# Tuning a minibinder against a PqqD family chaperone

The starting design is a 64-residue minibinder that lays a helix across its target's sheet and pairs a strand with the sheet's edge. The target is an HPr-rel-A system PqqD family peptide chaperone from Burkholderiales.

Target: MRWRSAPDDEFLWAEWDREFVVFHRPSGQTHFVNAASAALLREILLEPMDALDASRALAAQSPDATDPDADFARYVFGLLVRFEELGLVVRVSP

Starting design: MNIIEVIALLIGGLKEIFEKRENMSEEELRKELEKVGLEEDSIDKLIKALEEGSSDIVTLRFKQ

Folding the sequences together gives this model.
Amino acid sequence: MRWRSAPDDEFLWAEWDREFVVFHRPSGQTHFVNAASAALLREILLEPMDALDASRALAAQSPDATDPDADFARYVFGLLVRFEELGLVVRVSP
Amino acid sequence: MNIIEVIALLIGGLKEIFEKRENMSEEELRKELEKVGLEEDSIDKLIKALEEGSSDIVTLRFKQ
Repeated sequence: MRWRSAPDDEFLWAEWDREFVVFHRPSGQTHFVNAASAALLREILLEPMDALDASRALAAQSPDATDPDADFARYVFGLLVRFEELGLVVRVSP
Repeated sequence: MNIIEVIALLIGGLKEIFEKRENMSEEELRKELEKVGLEEDSIDKLIKALEEGSSDIVTLRFKQ
């Protein structure tokens, strides 16, 4: 199961000190998100990824650059499901 | 004023609050968030996300 971010032109971003707010034009909703969620939406999911690959890409951005464990991958999976429910990512068919 | 301009004003207000929040009690932070127009449920979720430091997505609802 793989996801990618909705088209970039659907988002209006604002950020300050690693905190982010995004307005999603099609839904009309505004969301406060952390840096991890912003990185997933703005950078990592520009190409389709499953939760494990997305979790690895996210972990690779940390100075600690350690391999993510299963709990982290599950956390990222939960984020992707929530993003999809909000329309921020779309599921990609094989 | 179009929807994008309204959103920009709301985001600007949030930005100012967040930049100063280290100097605010939780009660003061709630009052400032109420002044921006956030609904109480959104304020509760936002404060919880800020306290935990690992915020999930918080959908912000504004009073009409």

The binder's first helix covers target Trp16, Val21 and Phe23, and its third helix rests on target Phe32. A loop then leads into the pairing strand, binder residues 57–60. However plausible they look, all structures and binding effects here are computed, not measured.

Each mutant is built on the current lead, the best design so far, and compared with it. Residues belong to the binder unless marked as the target's.

## 1. L14Y/K15E/F18L/L46Y

Leu14 grazes target Trp16, Lys15 and Phe18 lie against it, and Phe18 and Leu46 meet target Phe32. Would these mutations help or hurt?

Result: They hurt predicted binding badly. No reliable pose emerges, so the contacts cannot identify a culprit.

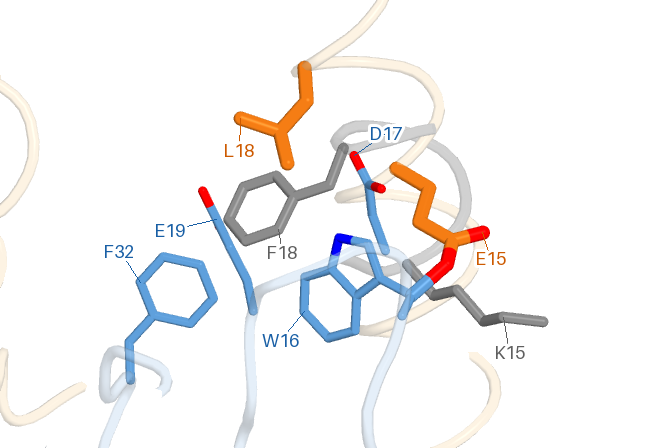
F18L and K15E near target Trp16, Asp17, Glu19 and Phe32, with old side chains gray, new ones orange and target residues blue. Here and below, any dashes link polar atoms that lie close in one sampled model; the text counts only contacts that most of the models share.

## 2. K15Y/L50N/T59K

Lys15 touches target Trp16, Leu50 touches target Phe32, and Thr59 hydrogen-bonds to target His31. Does this mutant hold the target more firmly?

Result: No, far less firmly, by prediction. Its placement is uncertain, perhaps because asparagine weakens a greasy patch and lysine cannot reproduce threonine's hydrogen bond.

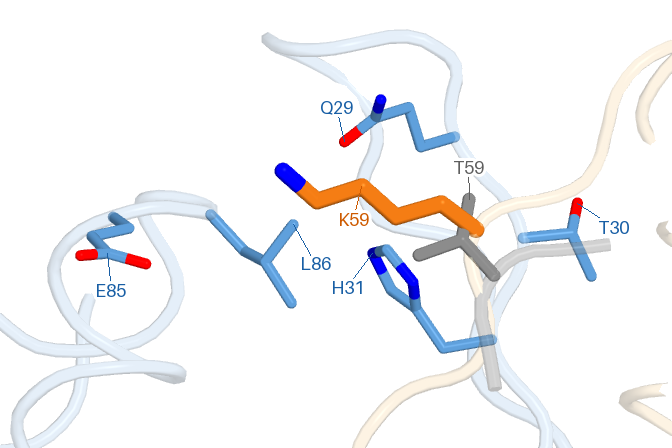
T59K, laid onto the earlier pose, near target Gln29, Thr30, His31, Glu85 and Leu86.

## 3. I11F/D56P

Helical Ile11 rests on target Val21, while the loop's Asp56 forms a salt bridge with target Arg82. How does predicted affinity change?

Result: It rises sharply, making this the current lead. Phe11 spans target Leu12, Ala14 and Val21. Pro56 meets target Leu79, and its backbone hydrogen-bonds to target Asn34 and Ser37. Broader packing, a stiffer loop or both may outweigh the lost salt bridge.

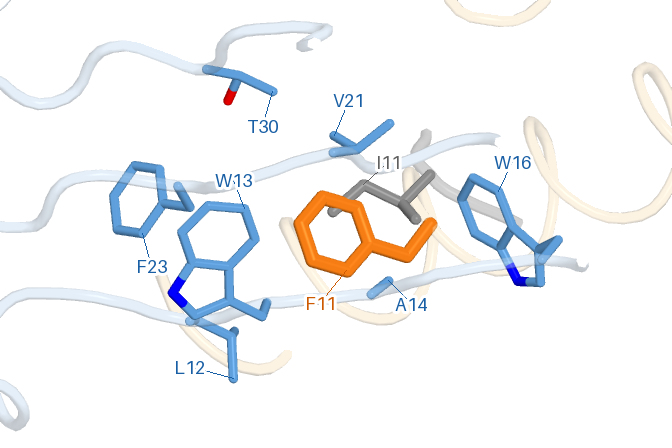
I11F among target Leu12, Trp13, Ala14, Trp16, Val21, Phe23 and Thr30.

## 4. I7Y/F11V/P56I/I57L

Ile7 and Phe11 share target Leu12, Pro56 meets target Leu79, and Ile57 nestles among target His31, Val33, Phe83 and Leu86. Is this set deleterious?

Result: Yes, it is predicted to be strongly deleterious. Tyr7 adds hydrogen bonds and positions 56 and 57 keep their partners, but Val11 reaches only target Ala14. Losing the ring may be the main cost.

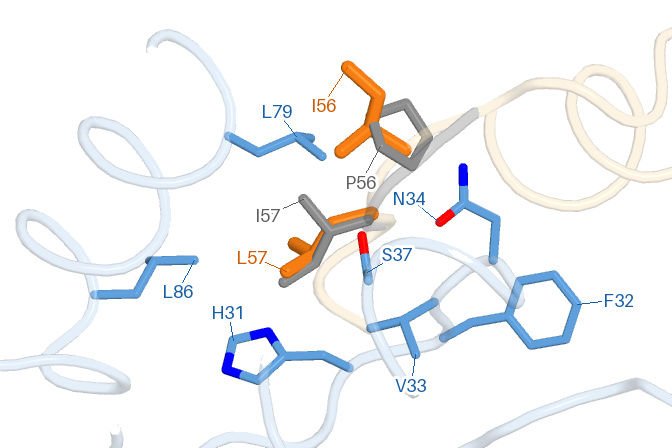
I57L and P56I near target His31, Val33, Asn34, Leu79 and Leu86.

## 5. K15P/L50M/P56L

Lys15 contacts target Trp16, Leu50 target Glu19 and Phe32, and Pro56 target Asn34, Ser37 and Leu79. Should you prioritize this mutant?

Result: No; predicted binding falls steeply. Leu56 loses the loop's hydrogen bonds and Met50 only skims its partners. Pro15 still meets target Trp16 but probably distorts the helix.

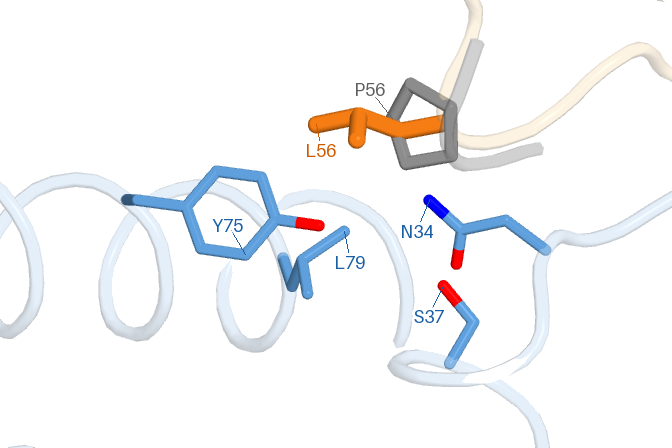
P56L near target Asn34, Ser37, Tyr75 and Leu79.

## 6. I7F/L60N/R61H

Ile7 covers target Leu12 and Phe23, Leu60 pairs with target Thr30, and Arg61 has no steady partner. What happens to binding strength?

Result: Computed strength decreases greatly, with no dependable pose. Asparagine may suit the strand poorly, or Phe7 may crowd Phe11.

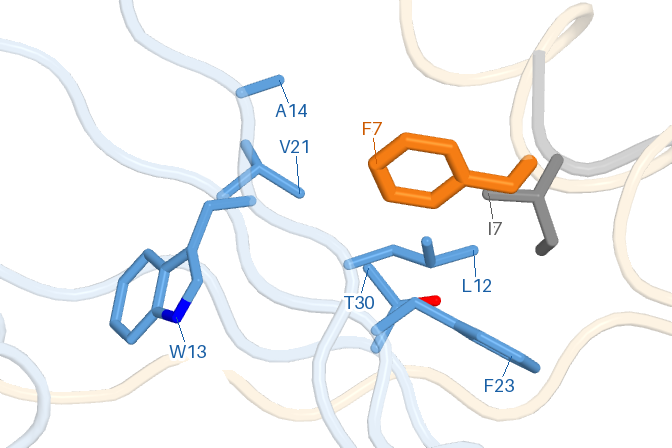
I7F near target Leu12, Val21, Phe23 and Thr30.

## 7. F11E/L60Y

Phe11 lies over target Leu12, Ala14 and Val21, and Leu60 against target Thr30. Would this pair help or hurt?

Result: It hurts modelled binding severely, and the binder finds no clear seat. Burying glutamate's charge on a nonpolar patch is a likely cause.

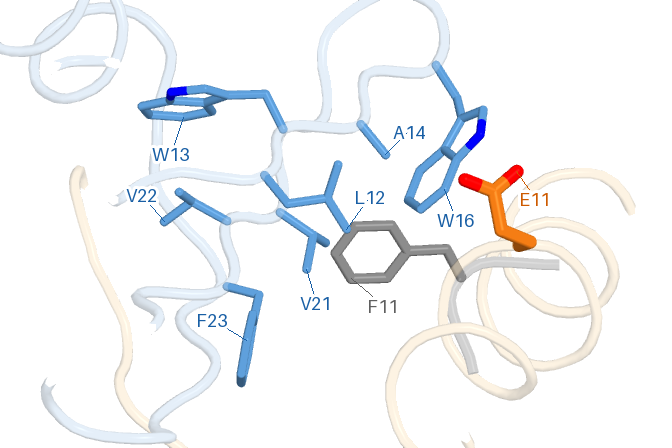
F11E, laid onto the earlier pose, near target Leu12, Ala14, Val21 and Phe23.

## 8. L14M/V58Q/F62L

Leu14 contacts target Trp16 and Val21, Val58 pairs with the backbone of target Phe32, and Phe62 brushes target Thr30. Is the target now held more firmly?

Result: No, the predicted hold is much weaker. Gln58 keeps the pairing, but Met14 only grazes target Val21 and Leu62 has no stable contact. Thinner hydrophobic packing may be responsible.

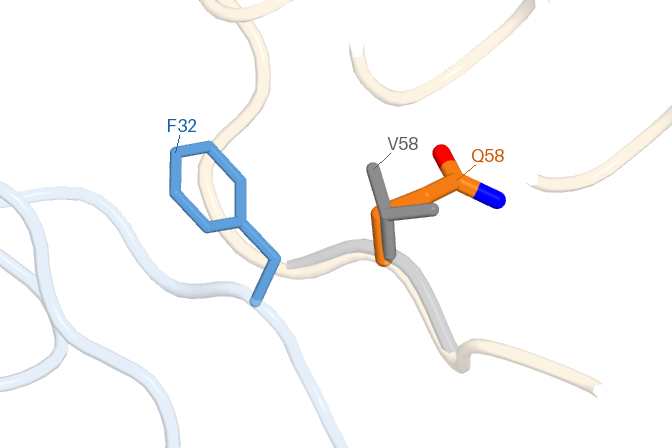
V58Q beside target Phe32.

## 9. F18D/S55H/P56F/I57Y

Phe18 bridges target Trp16 and Phe32. Ser55 and Pro56 adjoin target Asn34, and Ile57 sits by target Val33 and Phe83. Which way does affinity move?

Result: Predicted affinity plunges, leaving no trustworthy pose. Aspartate between aromatic rings and extra bulk around the loop are both plausible causes.

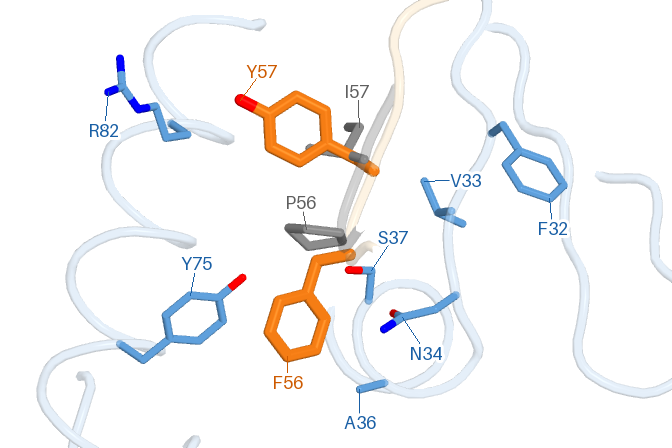
I57Y and P56F near target Val33, Asn34, Ser37, Tyr75 and Arg82.

## 10. L14K/K15Q/A49K

Leu14 and Lys15 lean on target Trp16, and the third helix's Ala49 on target Phe32. Are these mutations deleterious?

Result: Yes, severely so in the prediction. The pose is unresolved, possibly because the new lysines put charge where nonpolar side chains pack.

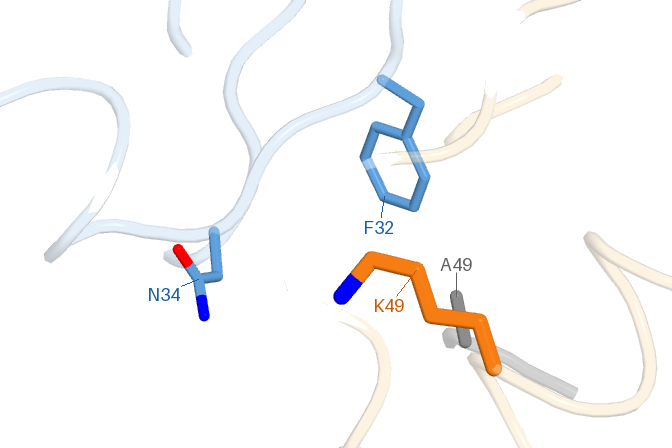
A49K near target Phe32 and Asn34.

## 11. L46R/V58L

Leu46 touches target Phe32, and Val58 hydrogen-bonds to that residue's backbone. Does this pair deserve priority?

Result: No; expected binding falls a long way. Arg46 gains a salt bridge to target Glu19 and Leu58 stays paired, but Leu14, Ala49 and Leu50 lose packing that may matter more.

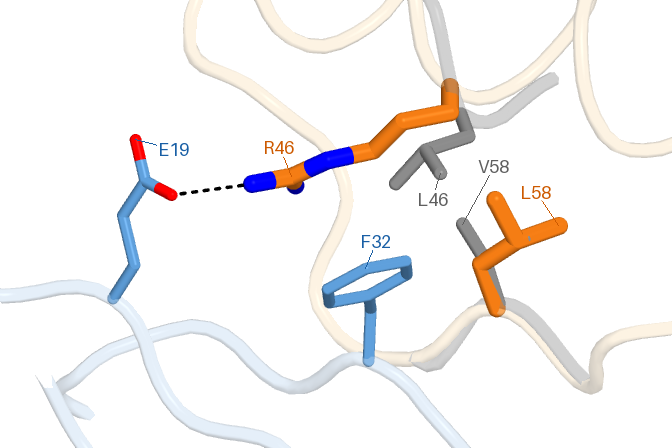
V58L and L46R near target Glu19 and Phe32.

## 12. F11M/E52D/P56D/I57V

Phe11 covers the sheet around target Val21, Pro56 meets target Leu79, and Ile57 reaches target Leu86. Glu52 has no regular partner. What is the impact on binding?

Result: Predicted strength decreases sharply. Met11 and Asp56 add contacts, while Val57 loses target Leu86 but gains a backbone hydrogen bond to target Arg82. The contacts do not explain so large a drop.

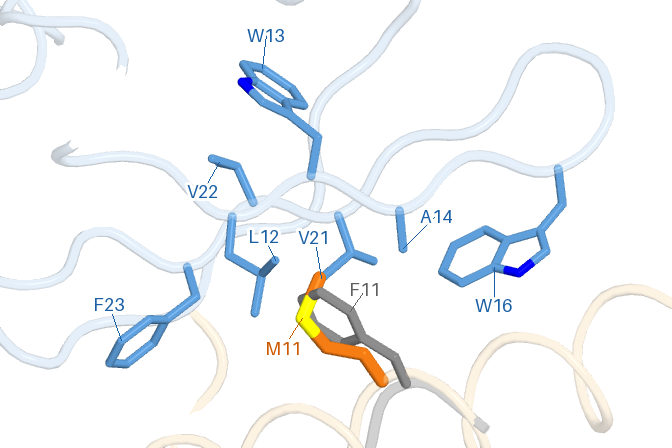
F11M near target Leu12, Trp13, Ala14 and Val21.

## 13. I7V/A49V/V58I/L60F

Ile7 touches target Leu12 and Phe23, Ala49 and Val58 meet target Phe32, and Leu60 meets target Thr30. Would these swaps help or hurt?

Result: Neither, really; predicted binding is similar and the current lead stays. Ile58 and Phe60 gain packing against target Phe32, while Leu50 loses it and Val7 releases target Leu12. The changes may cancel.

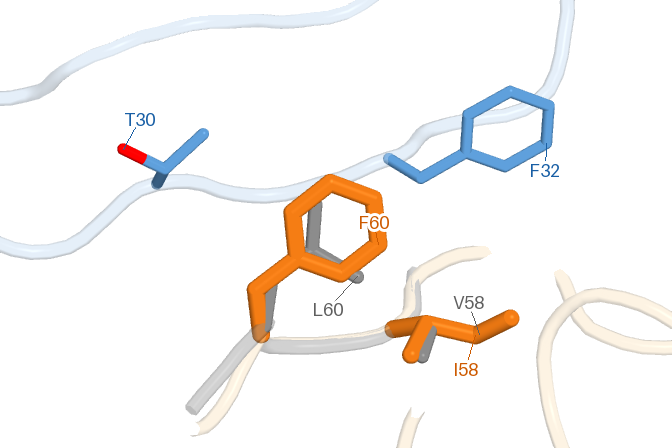
V58I and L60F near target Thr30 and Phe32.

## 14. A8Q/E19K/L60V

The first helix's Ala8 and Glu19 make no lasting contact, and Leu60 pairs with target Thr30. Does this mutant grip more firmly?

Result: Yes, the modelled grip is firmer, and it becomes the current lead. Val60 adds target Phe32, Gln8 brushes target Leu12, Lys19 stays free, and Phe11 extends to target Val22 and Phe23. Valine's preference for strands may contribute.

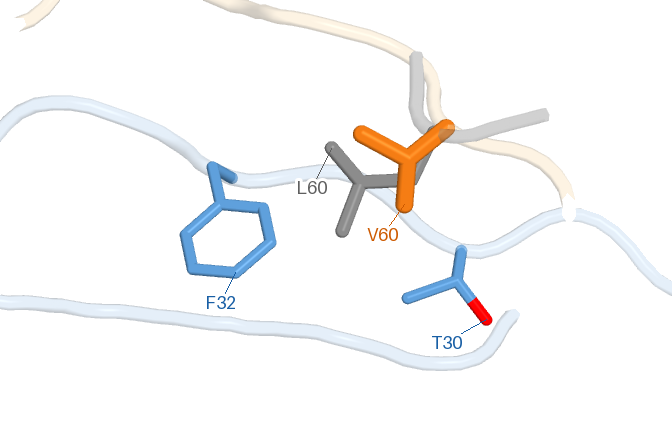
L60V near target Thr30 and Phe32.

## 15. I7Q/S55A/V60L

Ile7 rests on target Leu12 and Phe23, Ser55 grazes target Asn34, and Val60 contacts target Thr30 and Phe32. How does affinity respond?

Result: Predicted affinity falls. Gln7 trades target Leu12 for a hydrogen bond to target Thr30, and Ala55 changes little. Leu60 loses target Phe32, suggesting that valine fits better.

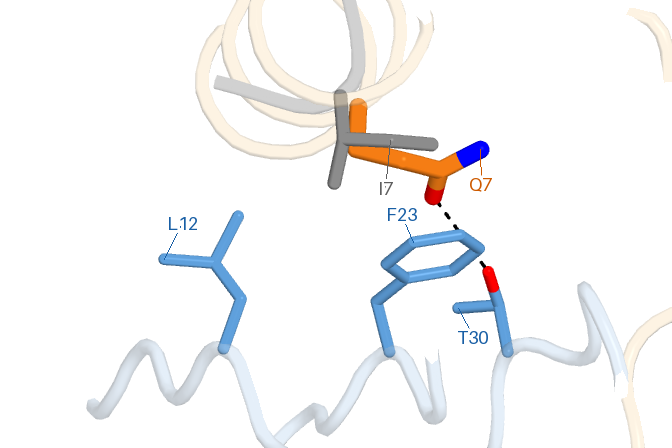
I7Q near target Leu12, Phe23 and Thr30.

## 16. I7Q/F18L/E22K/E51K

Ile7 meets target Leu12 and Phe23, and Phe18 meets target Trp16, Glu19 and Phe32. Glu22 and Glu51 lack steady partners. Is this combination deleterious?

Result: No, it is predicted to be advantageous and becomes the current lead. Gln7 lies against target Phe23 and Gly28, Leu18 keeps target Trp16, Lys22 skims target Asp17, and Lys51 stays free. Added positive charge may complement the acidic target, though no mutation is tested alone.

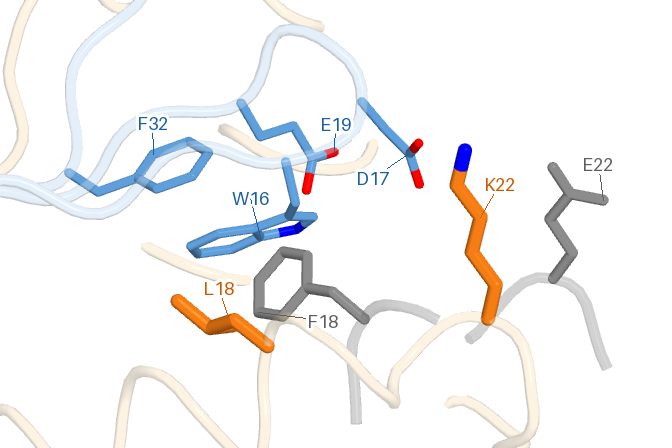
F18L and E22K near target Trp16, Asp17, Glu19 and Phe32.

## 17. Q7I/F11L/L18F/V60L

Gln7 and Phe11 share target Phe23, Leu18 touches target Trp16, and Val60 pairs with target Thr30. Should you put this mutant forward?

Result: No; computed binding falls. Ile7 and Phe18 gain partners, but Leu11 misses target Val22, Phe23 and Thr30, and Gln8 loses packing. Reduced coverage of the sheet is a plausible reason.

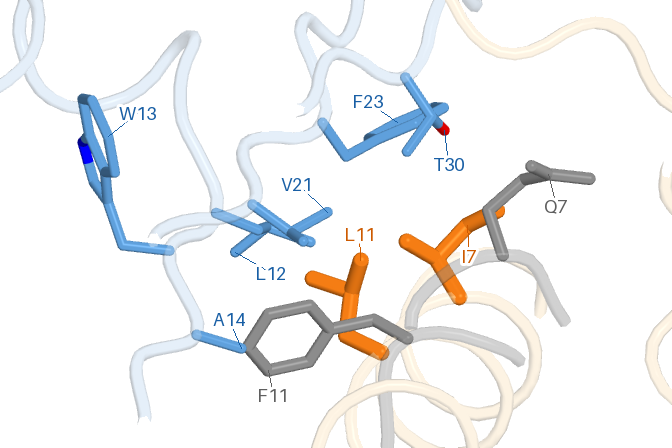
F11L and Q7I, with the old binder laid onto the new pose, near target Leu12, Ala14, Val21 and Phe23.

## 18. Q8K/V60A

Gln8 touches target Leu12 and Phe23 and hydrogen-bonds to target Arg25, while Val60 sits against target Thr30. How is binding strength affected?

Result: Predicted strength decreases greatly. Lys8 loses the hydrogen bond and may repel the arginine. Ala60 keeps its backbone pairing but seems too small to pack.

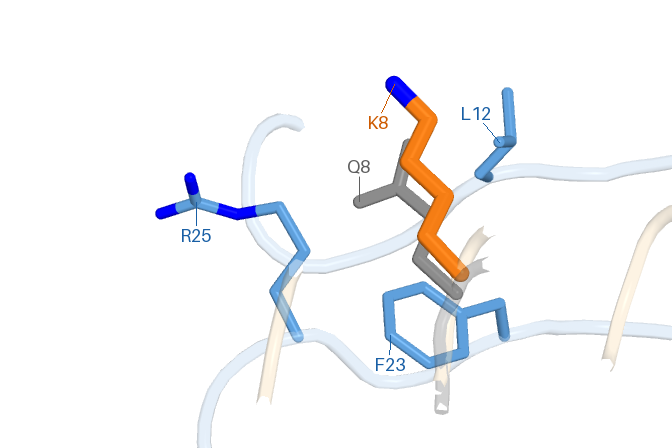
Q8K near target Leu12, Phe23 and Arg25.

## What this target wants

Mutant 16 is the best overall, predicted to bind far better than the start, with a confidently modelled interface. It carries I7Q/A8Q/I11F/F18L/E19K/E22K/E51K/D56P/L60V.

Final design: MNIIEVQQLLFGGLKEILKKRKNMSEEELRKELEKVGLEEDSIDKLIKALKEGSSPIVTVRFKQ

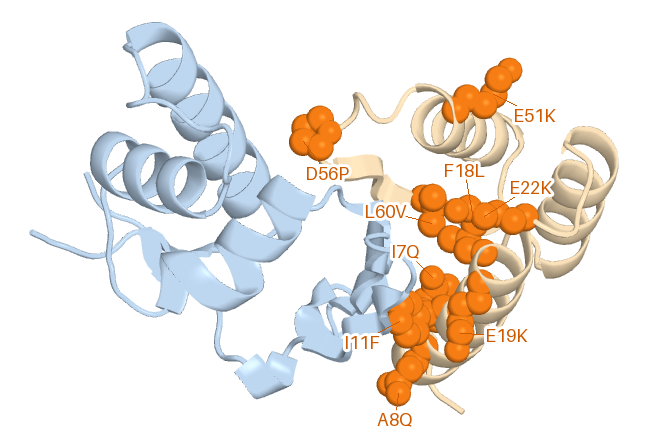
The final complex, with the target pale blue, the binder pale orange and side chains that differ from the start as orange spheres.

Because mutations always come in groups, individual preferences are inferences. On the first helix, the predictions favor aromatic Phe11 over the target's sheet, flanked by Gln7 and Gln8 at target Phe23, with Gln8 also bonding to target Arg25. Lys15, Leu18 and Lys19 cover target Trp16, and Arg21 forms a salt bridge with target Glu19.

Along the sheet's edge, they favor rigid Pro56, hydrophobic Ile57 and the β-branched run Val58, Thr59 and Val60, paired with target residues 30–32. Nonpolar Leu46 and Leu50 cover target Phe32.

The predictions argue against replacing Phe11 or Pro56, putting proline in the first helix, shrinking position 60 to alanine, and placing charges on hydrophobic contacts. Added positive charge appears best kept at the interface's rim or beyond.